# A Minibinder Against Hydroxymyristoyl-ACP Dehydratase

The starting design is a 63-residue minibinder that lies against a hydroxymyristoyl-ACP dehydratase from a PVC group bacterium. All structures and binding changes described here come from a prediction model, and none has been measured.

Target sequence: MHIRTEIKQHMRSLDRAGGSPSADFVFPGAFTGFSGHFPGQPVLPGVCFIEAAVALLEAWHGREATVRQVSNAKFSRMVLPDQPVALRCVKFTNDDHGGRAAIVCEHDGAKAAEFVLDYDLVRDVKS

Starting design: MVRFEVSSLDELLDLVRTFKGENAEIDAALLKSFYGGFPNASDYTVDIRLNEDGKYIVEITRD

Predicted structure:
């Protein structure tokens, strides 16, 4: 099962207005991404911030996306179970084929992750 | 700099969650780059790109 499908279940407050994607995520202790590290002290892995950003973009477009590139990713703050993390797209360009999004992930008023996504939108087969 | 290849972001997540790399240097880079707030960790930058063969190339660089 794709972790992204599970991540979408924990997305809250999707903002599609204003042309700039944003949403909040709250991951429960049972979230598959917490499996492994650290025993007894689960911490959200950086890959899950990336997958959450893709989930945000897929929800914003209403289409599936394929990641082409993640640039300059930095993971700077721990996010634990049940702690809200806000994902904001601070610079965003897109067209019918894909886009480039600068993502900032914030927890407790401070940056927890940042990166730039380049992505392709999967062809819509319902035409 | 640490560089490796994964077939998918799901595979990358599995690697990051389990540290089943082949040496201690790779495991330390994964820990310090993908788990922010780690005590005494240096700044690390991660870059990921999809290559022509449909594989993701992951590069981890210490700033």
């Amino acid at each position: 099962m794709h972790i992204r499908t599970e991540i979408k279940q924990h997305m809250r407050s999707l903002d599609r207005a204003g042309g700039s994607p944003s949403a909040d995520f709250v991951f429960p202790g049972a979230f598959t991404g917490f499996s492994g590290h650290f025993p007894g002290q689960p911490v959200l892995p950086g890959v899950c911030f990336i997958e959450a950003a893709v989930a945000l973009l897929e929800a914003w477009h209403g289409r599936e996306a394929t990641v082409r590139q993640v640039s300059n990713a930095k993971f700077s703050r721990m996010v634990l179970p049940d702690q809200p993390v806000a994902l904001r797209c601070v610079k965003f360009t897109n067209d019918d084929h894909g886009g480039r999004a600068a993502i900032v992930c914030e927890h407790d008023g401070a940056k927890a992750a940042e990166f730039v996504l380049d992505y392709d939108l999967v062809r819509d087969v319902k035409s | 700099m640490v560089r490796f290849e994964v077939s998918s972001l799901d595979e990358l997540l599995d690697l990051v969650r389990t540290f089943k790399g082949e040496n201690a240097e790779i495991d330390a880079a994964l820990l310090k780059s993908f788990y922010g707030g780690f005590p005494n960790a240096s700044d690390y930058t991660v870059d990921i790109r999809l290559n022509e063969d449909g594989k993701y190339i992951v590069e981890i660089t210490r700033d």

The binder's second strand runs alongside the target's Arg68 to Ala73, with backbone hydrogen bonds from binder Val46, Ile48 and Leu50. Its first helix sets Leu9, Leu12 and Leu13 against a largely nonpolar patch around target Val47, while binder Arg17 reaches the loop around target Ser35. Leu31 and Phe34, in the binder's second helix, and the adjoining Tyr35 cover a surface that includes target Phe38, Val43 and Phe75.

Each candidate is compared with the template, the best design so far, which is initially the starting design. Substitutions are always in the binder, and target residues are identified as such.

## 1. Gly37 to Leu and Asp43 to Glu

From what the model says, changing Gly37 to Leu and Asp43 to Glu likely has no effect on binding. Both lie in a loop. Gly37 only skirts target Ser76 to Met78, whereas leucine rests against target Phe38, Val43 and Met78. Position 43 stays acidic and only just reaches target Lys74. The added nonpolar contact brings the pair no net gain, so neither is kept.

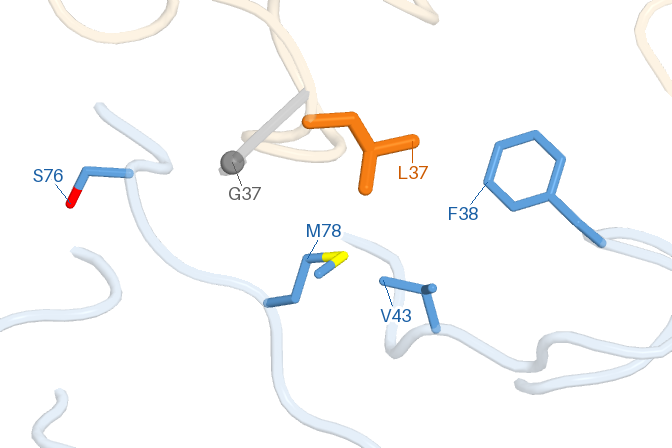
Gly37 to Leu near target Phe38, Val43 and Met78, with the old side chain in gray, the new one in orange and target residues in blue. Throughout, dashed lines are the polar contacts of just the one model drawn; the discussion ignores those that don't recur across predictions.

## 2. Tyr35 to Met

When Tyr35 changes to Met, predicted affinity holds. The tyrosine ring spans target His37, Phe38, Val43 and Pro45, and the slimmer methionine retains only Phe38. Binder Arg17 and Phe19 also rearrange their contacts along this target loop, which may offset the loss. The template keeps tyrosine.

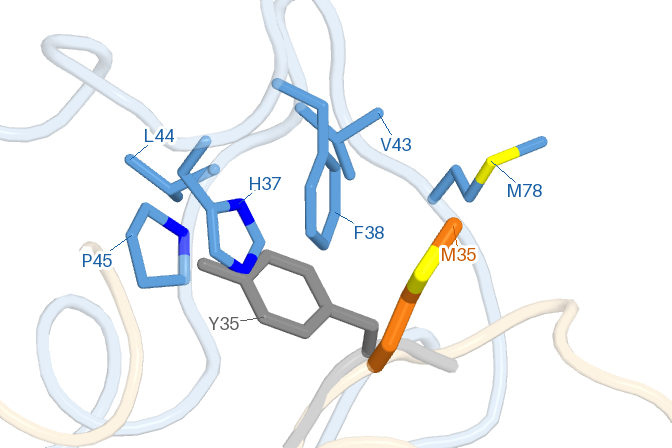
Tyr35 to Met among target His37, Phe38, Val43 and Pro45.

## 3. Asp47 to Glu

In silico, the Asp47 to Glu candidate's affinity is on par with the template's. Either acid at this strand position hydrogen-bonds to the backbone of target Asn72, and the longer glutamate also leans on target Ser71. Preserving the charge and the bond probably explains the tie.

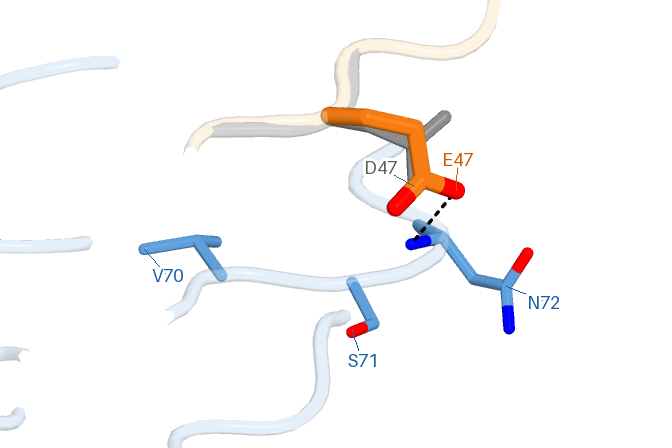
Asp47 to Glu beside target Ser71 and Asn72.

## 4. Ile48 to Val

The Ile48 to Val candidate is predicted to bring neither gain nor loss. Valine keeps both the backbone hydrogen bonding and the side-chain contact with target Val70. Both residues are nonpolar and β-branched, which suits a strand, and isoleucine's extra carbon appears dispensable.

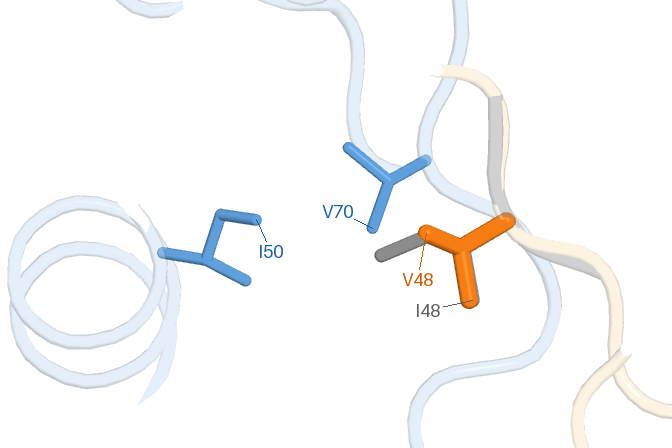
Ile48 to Val near target Ile50 and Val70.

## 5. Asp10 to Met and Leu50 to Trp

According to the model, changing Asp10 to Met and Leu50 to Trp likely leaves binding unchanged. In the first helix, Asp10 hydrogen-bonds to target His2 and the backbone of target Ile3, but sits near the like charge of target Glu51. Methionine trades both the bonds and the repulsion for nonpolar contact with target Ile3. On the strand, tryptophan meets target Arg68 just as leucine does, backbone pairing included. Neither is kept.

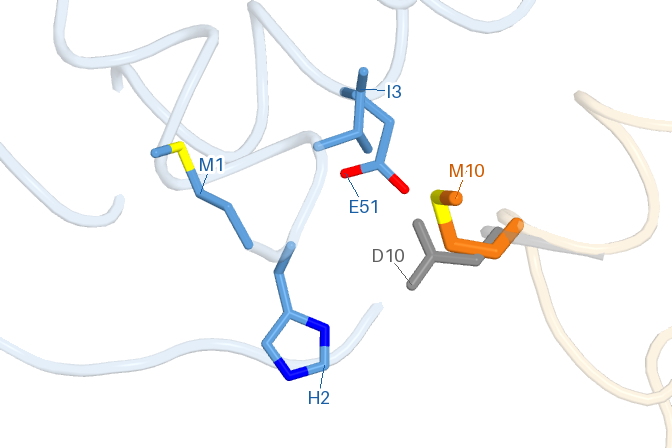
Asp10 to Met near target His2, Ile3 and Glu51.

## 6. Val46 to Phe

With Val46 changed to Phe, computed affinity stays level. The backbone pairing with target Ala73 persists and extends to target Asn72, and the new ring meets target Phe75. Elsewhere, binder Asp10 loses its bond to target His2, and binder Arg17 and Phe19 let go of target His37. Gains and losses may cancel, and valine stays.

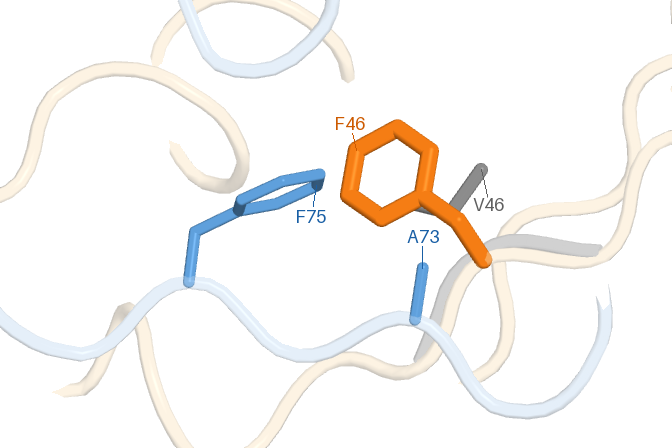
Val46 to Phe beside target Ala73 and Phe75.

## 7. Asp43 to Arg and Ile48 to Gln

In silico, the candidate with Asp43 to Arg and Ile48 to Gln falls far below the template. The model cannot place it reliably, so its contacts are unknown. Glutamine puts a polar amide where isoleucine, or valine in candidate 4, lies against nonpolar target Val70. Arginine reverses a charge near the positive target Lys74, whereas glutamate in candidate 1 preserved it. Either could be responsible, and both are discarded.

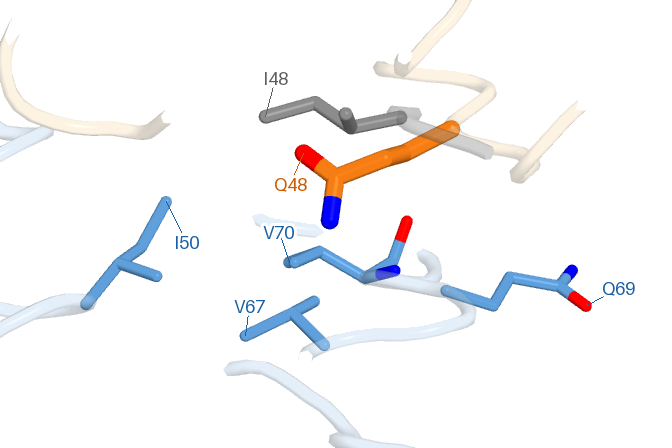
Ile48 to Gln, laid onto the template's pose, near target Ile50, Val67 and Val70.

## 8. Asp63 to Asn

The Asp63 to Asn candidate is expected to bind about as well as the template. Neutralizing this terminal side chain removes its salt bridge with target Lys74, and binder Thr45 loses its hydrogen bond to the same lysine. Salt bridges at flexible chain ends often contribute little, which may apply here. Aspartate stays.

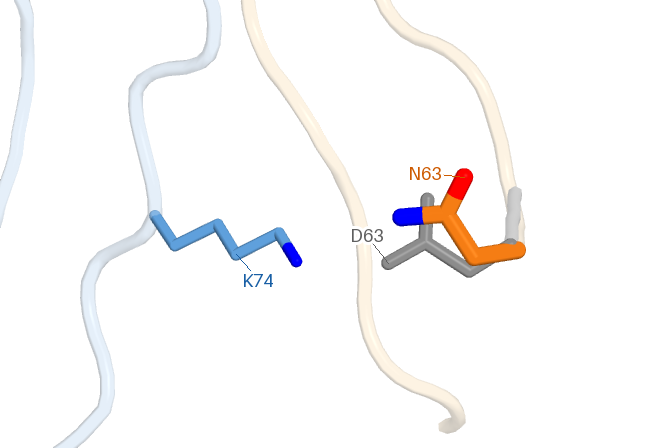
Asp63 to Asn beside target Lys74.

## 9. Phe34 to Ala

From what the model says, Phe34 to Ala likely makes no difference to binding. Phe34 hydrogen-bonds through its backbone to target Gly46 and nestles against target Gly46, Val47 and Phe75. Alanine gives all this up and touches target Phe38. Binder Val46 now reaches target Phe75 and binder Tyr35 reaches target Met78, so neighbors may compensate for the missing ring. The template is unchanged.

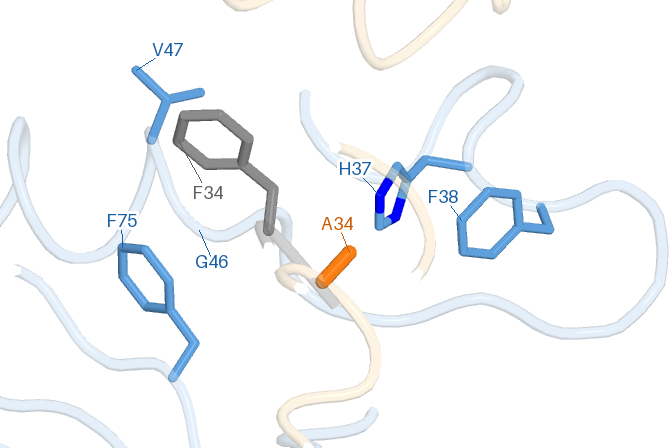
Phe34 to Ala near target Phe38, Gly46, Val47 and Phe75.

## 10. Phe19 to Gly and Asn51 to Leu

As a result of changing Phe19 to Gly and Asn51 to Leu, predicted affinity increases. Glycine gives up the contact that Phe19, in a loop, makes with target His37, and binder Arg17 now lies against that histidine. Binder Tyr35 shifts from target His37 and Pro45 toward Met78. Position 51, on the strand, has no lasting contact with the target in either form.

The contacts do not clearly explain the gain, and neither substitution can be credited alone. Both enter the template.

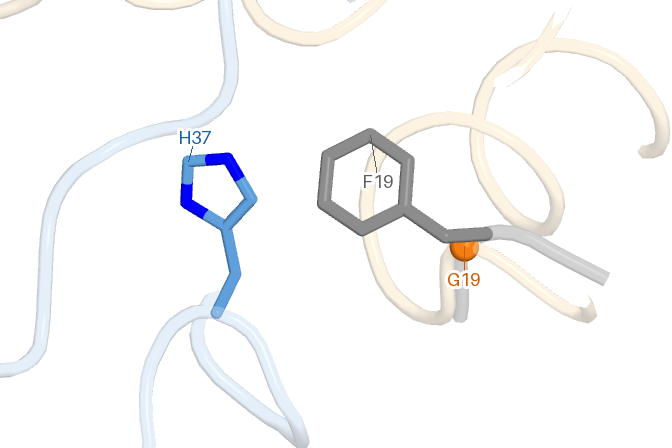
Phe19 to Gly beside target His37.

## 11. Leu12 to Ala and Val16 to Thr

In silico, the candidate with Leu12 to Ala and Val16 to Thr has lower affinity than the template. Both original residues press against target Val47 from the first helix. Alanine scarcely reaches it, and the more polar threonine only grazes target His37, Phe38 and Pro45. Binder Leu9 also loses target Val67. Poorer coverage of the nonpolar patch is a plausible cause, though the two effects cannot be separated. Neither is kept.

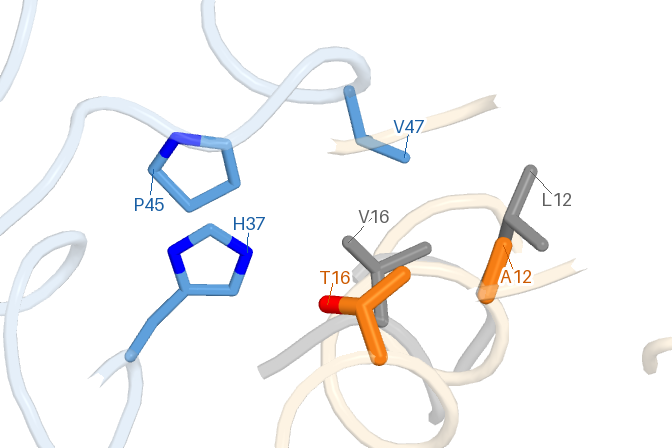
Leu12 to Ala and Val16 to Thr near target His37, Pro45 and Val47.

## 12. Ser42 to Lys

The Ser42 to Lys candidate shows no predicted gain or loss. This loop residue hydrogen-bonds to target Lys74 through its backbone, which lysine does equally well. That probably explains the tolerance, and serine stays.

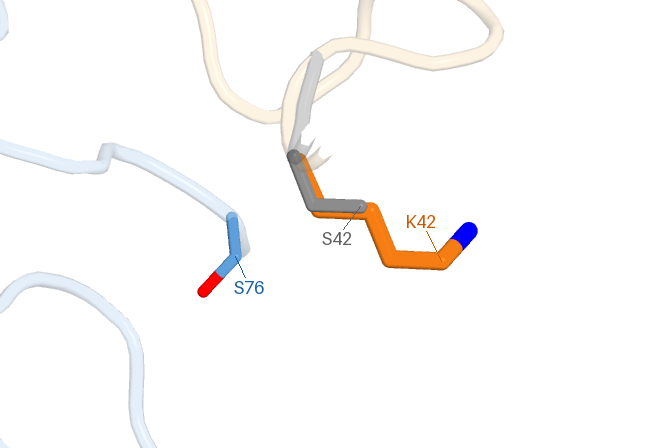
Ser42 to Lys beside target Ser76.

## 13. Asp10 to Ser and Arg17 to Ile

The model suggests that changing Asp10 to Ser and Arg17 to Ile leaves binding much the same. Serine removes the negative charge near target Glu51 and hydrogen-bonds to the backbone of target Met1. Isoleucine loses arginine's hydrogen bonds to target Ser35, but still lies against target Gly33 and Ser35 and adds a backbone bond to target His37. Arginine's polar contacts seem replaceable in this combination, which is not adopted.

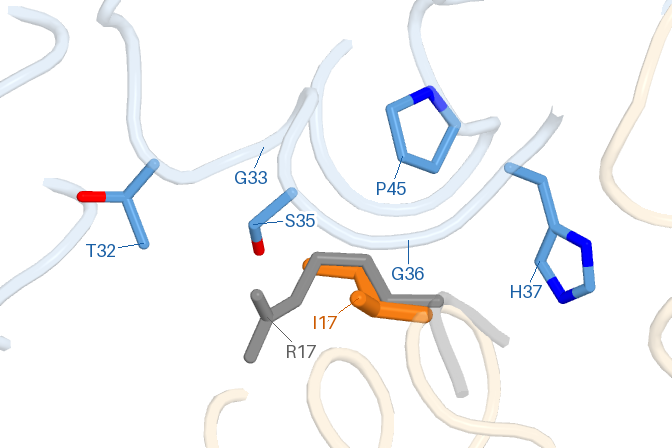
Arg17 to Ile along target Gly33, Ser35 and His37.

## 14. Leu12 to Trp

As a result of Leu12 to Trp, predicted affinity decreases. Tryptophan keeps the contact with target Val47 and reaches target Ile50, but its helix neighbors are disturbed: Leu9 loses target Val67, Val16 loses target Val47, and Arg17 no longer rests on target His37. The bulky ring probably unseats the helix. Together with candidate 11, this suggests that the site suits a medium-sized side chain, and leucine stays.

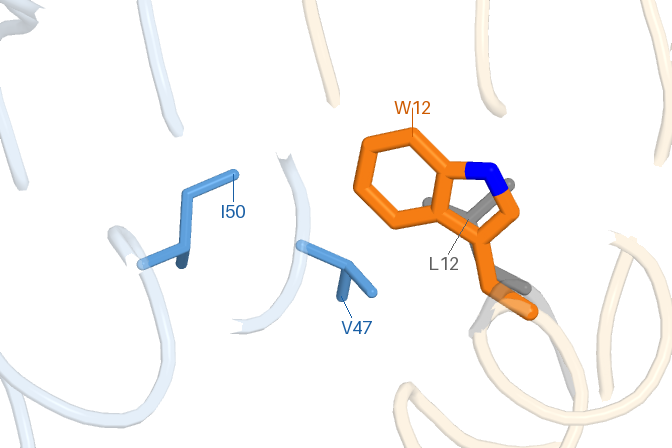
Leu12 to Trp beside target Val47 and Ile50.

## 15. Ala41 to Ser

In silico, the Ala41 to Ser candidate's affinity improves over the template's. Alanine, in the loop before the second strand, only brushes target Phe75, whereas serine hydrogen-bonds to that residue's backbone. The small hydroxyl probably anchors the loop without crowding its neighbors. Ser41 joins the template.

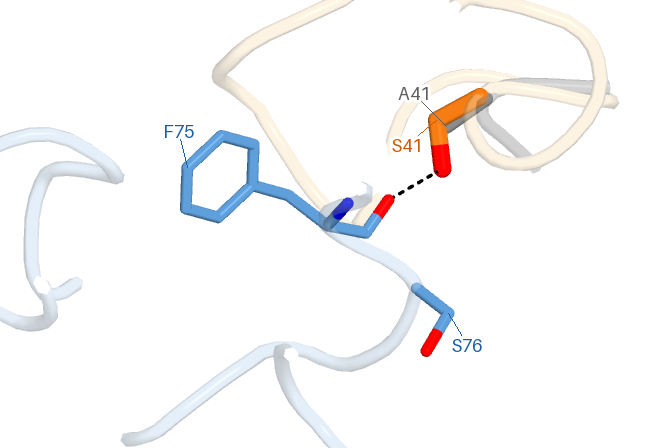
Ala41 to Ser beside target Phe75 and Ser76.

## 16. Arg49 to Phe

The Arg49 to Phe candidate is predicted to bind the target less well and is dropped. Arginine makes only glancing contact with target Arg68 and Gln69, while phenylalanine settles against Gln69. Farther away, binder Gly36 gains a backbone bond to target Arg77, and binder Tyr44 loses one to target Lys74. A nonpolar ring may suit this polar face of the strand poorly, although the contacts leave the cause open.

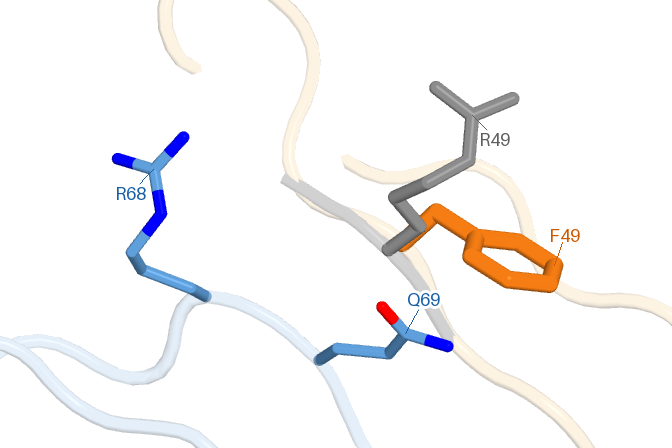
Arg49 to Phe beside target Arg68 and Gln69.

## 17. Ser42 to Lys and Arg62 to Lys

From what the model says, changing Ser42 to Lys and Arg62 to Lys likely has no effect on binding. As in candidate 12, position 42 keeps its backbone bond to target Lys74. Position 62, on the third strand, retains its charge and stays clear of the target. The template remains as it is.

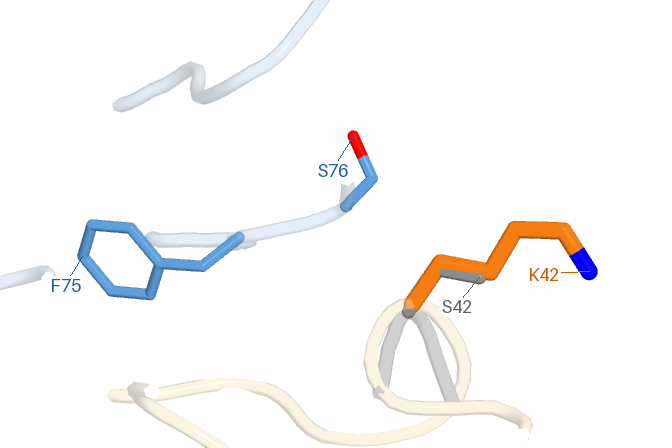
Ser42 to Lys near target Phe75 and Ser76.

## 18. Tyr35 to Phe

When Tyr35 changes to Phe, modelled affinity decreases. Tyrosine lies against target Phe38, Val43 and Met78. Phenylalanine moves to target Gly46, Val47 and Phe75, the site that binder Phe34 occupies in the template, and binder Val16, Arg17 and Thr45 each lose contacts. Methionine, tolerated in the starting design, also lacks a hydroxyl but stayed with target Phe38. The relocation is therefore a likelier cause than any strict need for the hydroxyl. Tyrosine stays.

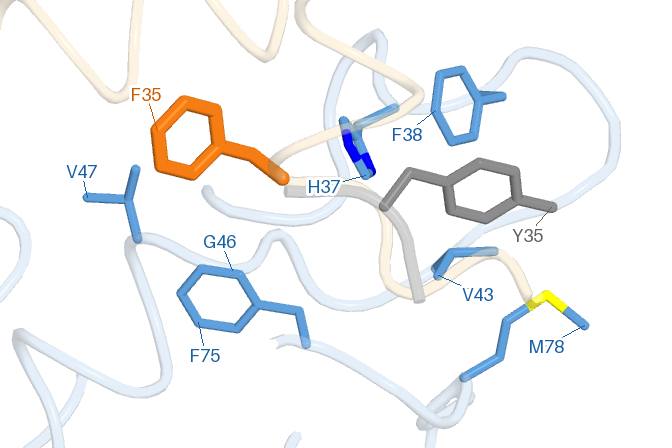
Tyr35 to Phe among target Phe38, Val43, Gly46, Val47, Phe75 and Met78.

## 19. Asn23 to Ser and Phe38 to Tyr

In silico, the candidate with Asn23 to Ser and Phe38 to Tyr is on par with the template. Neither of these binder loop positions makes sustained contact with the target before or after, which probably explains the tie. Neither substitution is kept.

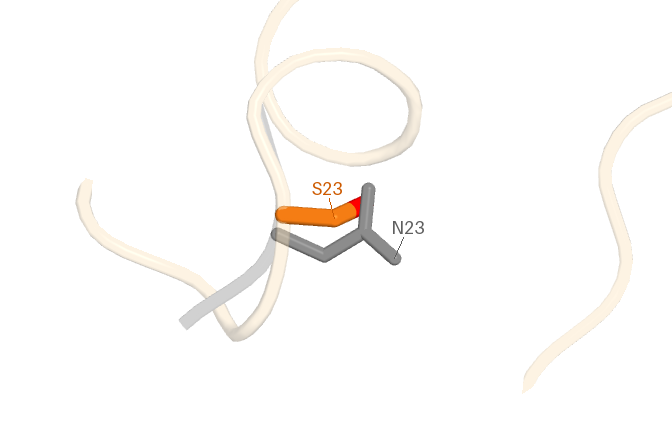
Asn23 to Ser, with no target residue close enough to be drawn.

## The Final Design

The best design is candidate 15, which carries Phe19 to Gly, Asn51 to Leu and Ala41 to Ser. It is predicted to bind far better than the starting design, and the model is confident of its interface.

Final sequence: MVRFEVSSLDELLDLVRTGKGENAEIDAALLKSFYGGFPNSSDYTVDIRLLEDGKYIVEITRD

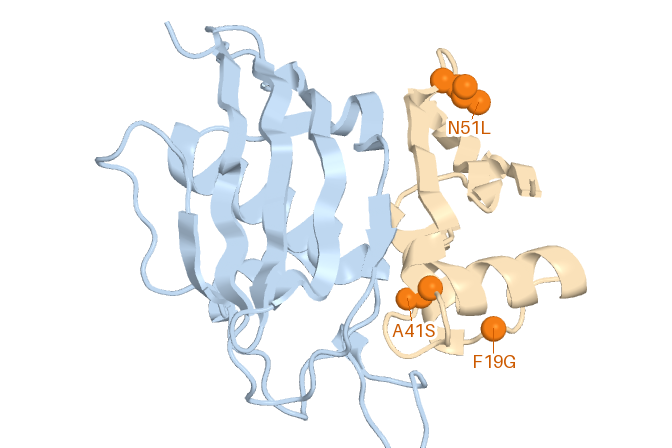
The whole final complex, with the target in pale blue, the binder in pale orange and the side chains that differ from the start as orange spheres.

## What the Target Wants

The predictions favor a binder strand paired with the target's edge through the backbones of positions 46, 48 and 50. Position 48 suits isoleucine or valine against target Val70, and position 49 does better with arginine than phenylalanine. In the preceding loop, serine at 41 can bond to the backbone of target Phe75, the only gain traced to a single substitution.

They also favor medium-sized aliphatic residues around target Val47 and its neighbors, supplied by binder Leu9, Leu12, Leu13 and Val16. Position 35 does best with a side chain that stays on target Phe38, as tyrosine and methionine do. Gly19 and Leu51 are favored as a pair, for unclear reasons. Binder positions 10, 17, 42 and 63 tolerate the changes tried, as does position 34 despite its extensive contacts.

The predictions argue against tryptophan at 12, alanine at 12 combined with threonine at 16, phenylalanine at 35 or 49 and, most strongly, arginine at 43 combined with glutamine at 48. Against this target, extra nonpolar contact alone does not raise computed affinity, and a larger side chain can lower it when the surrounding contacts are disturbed.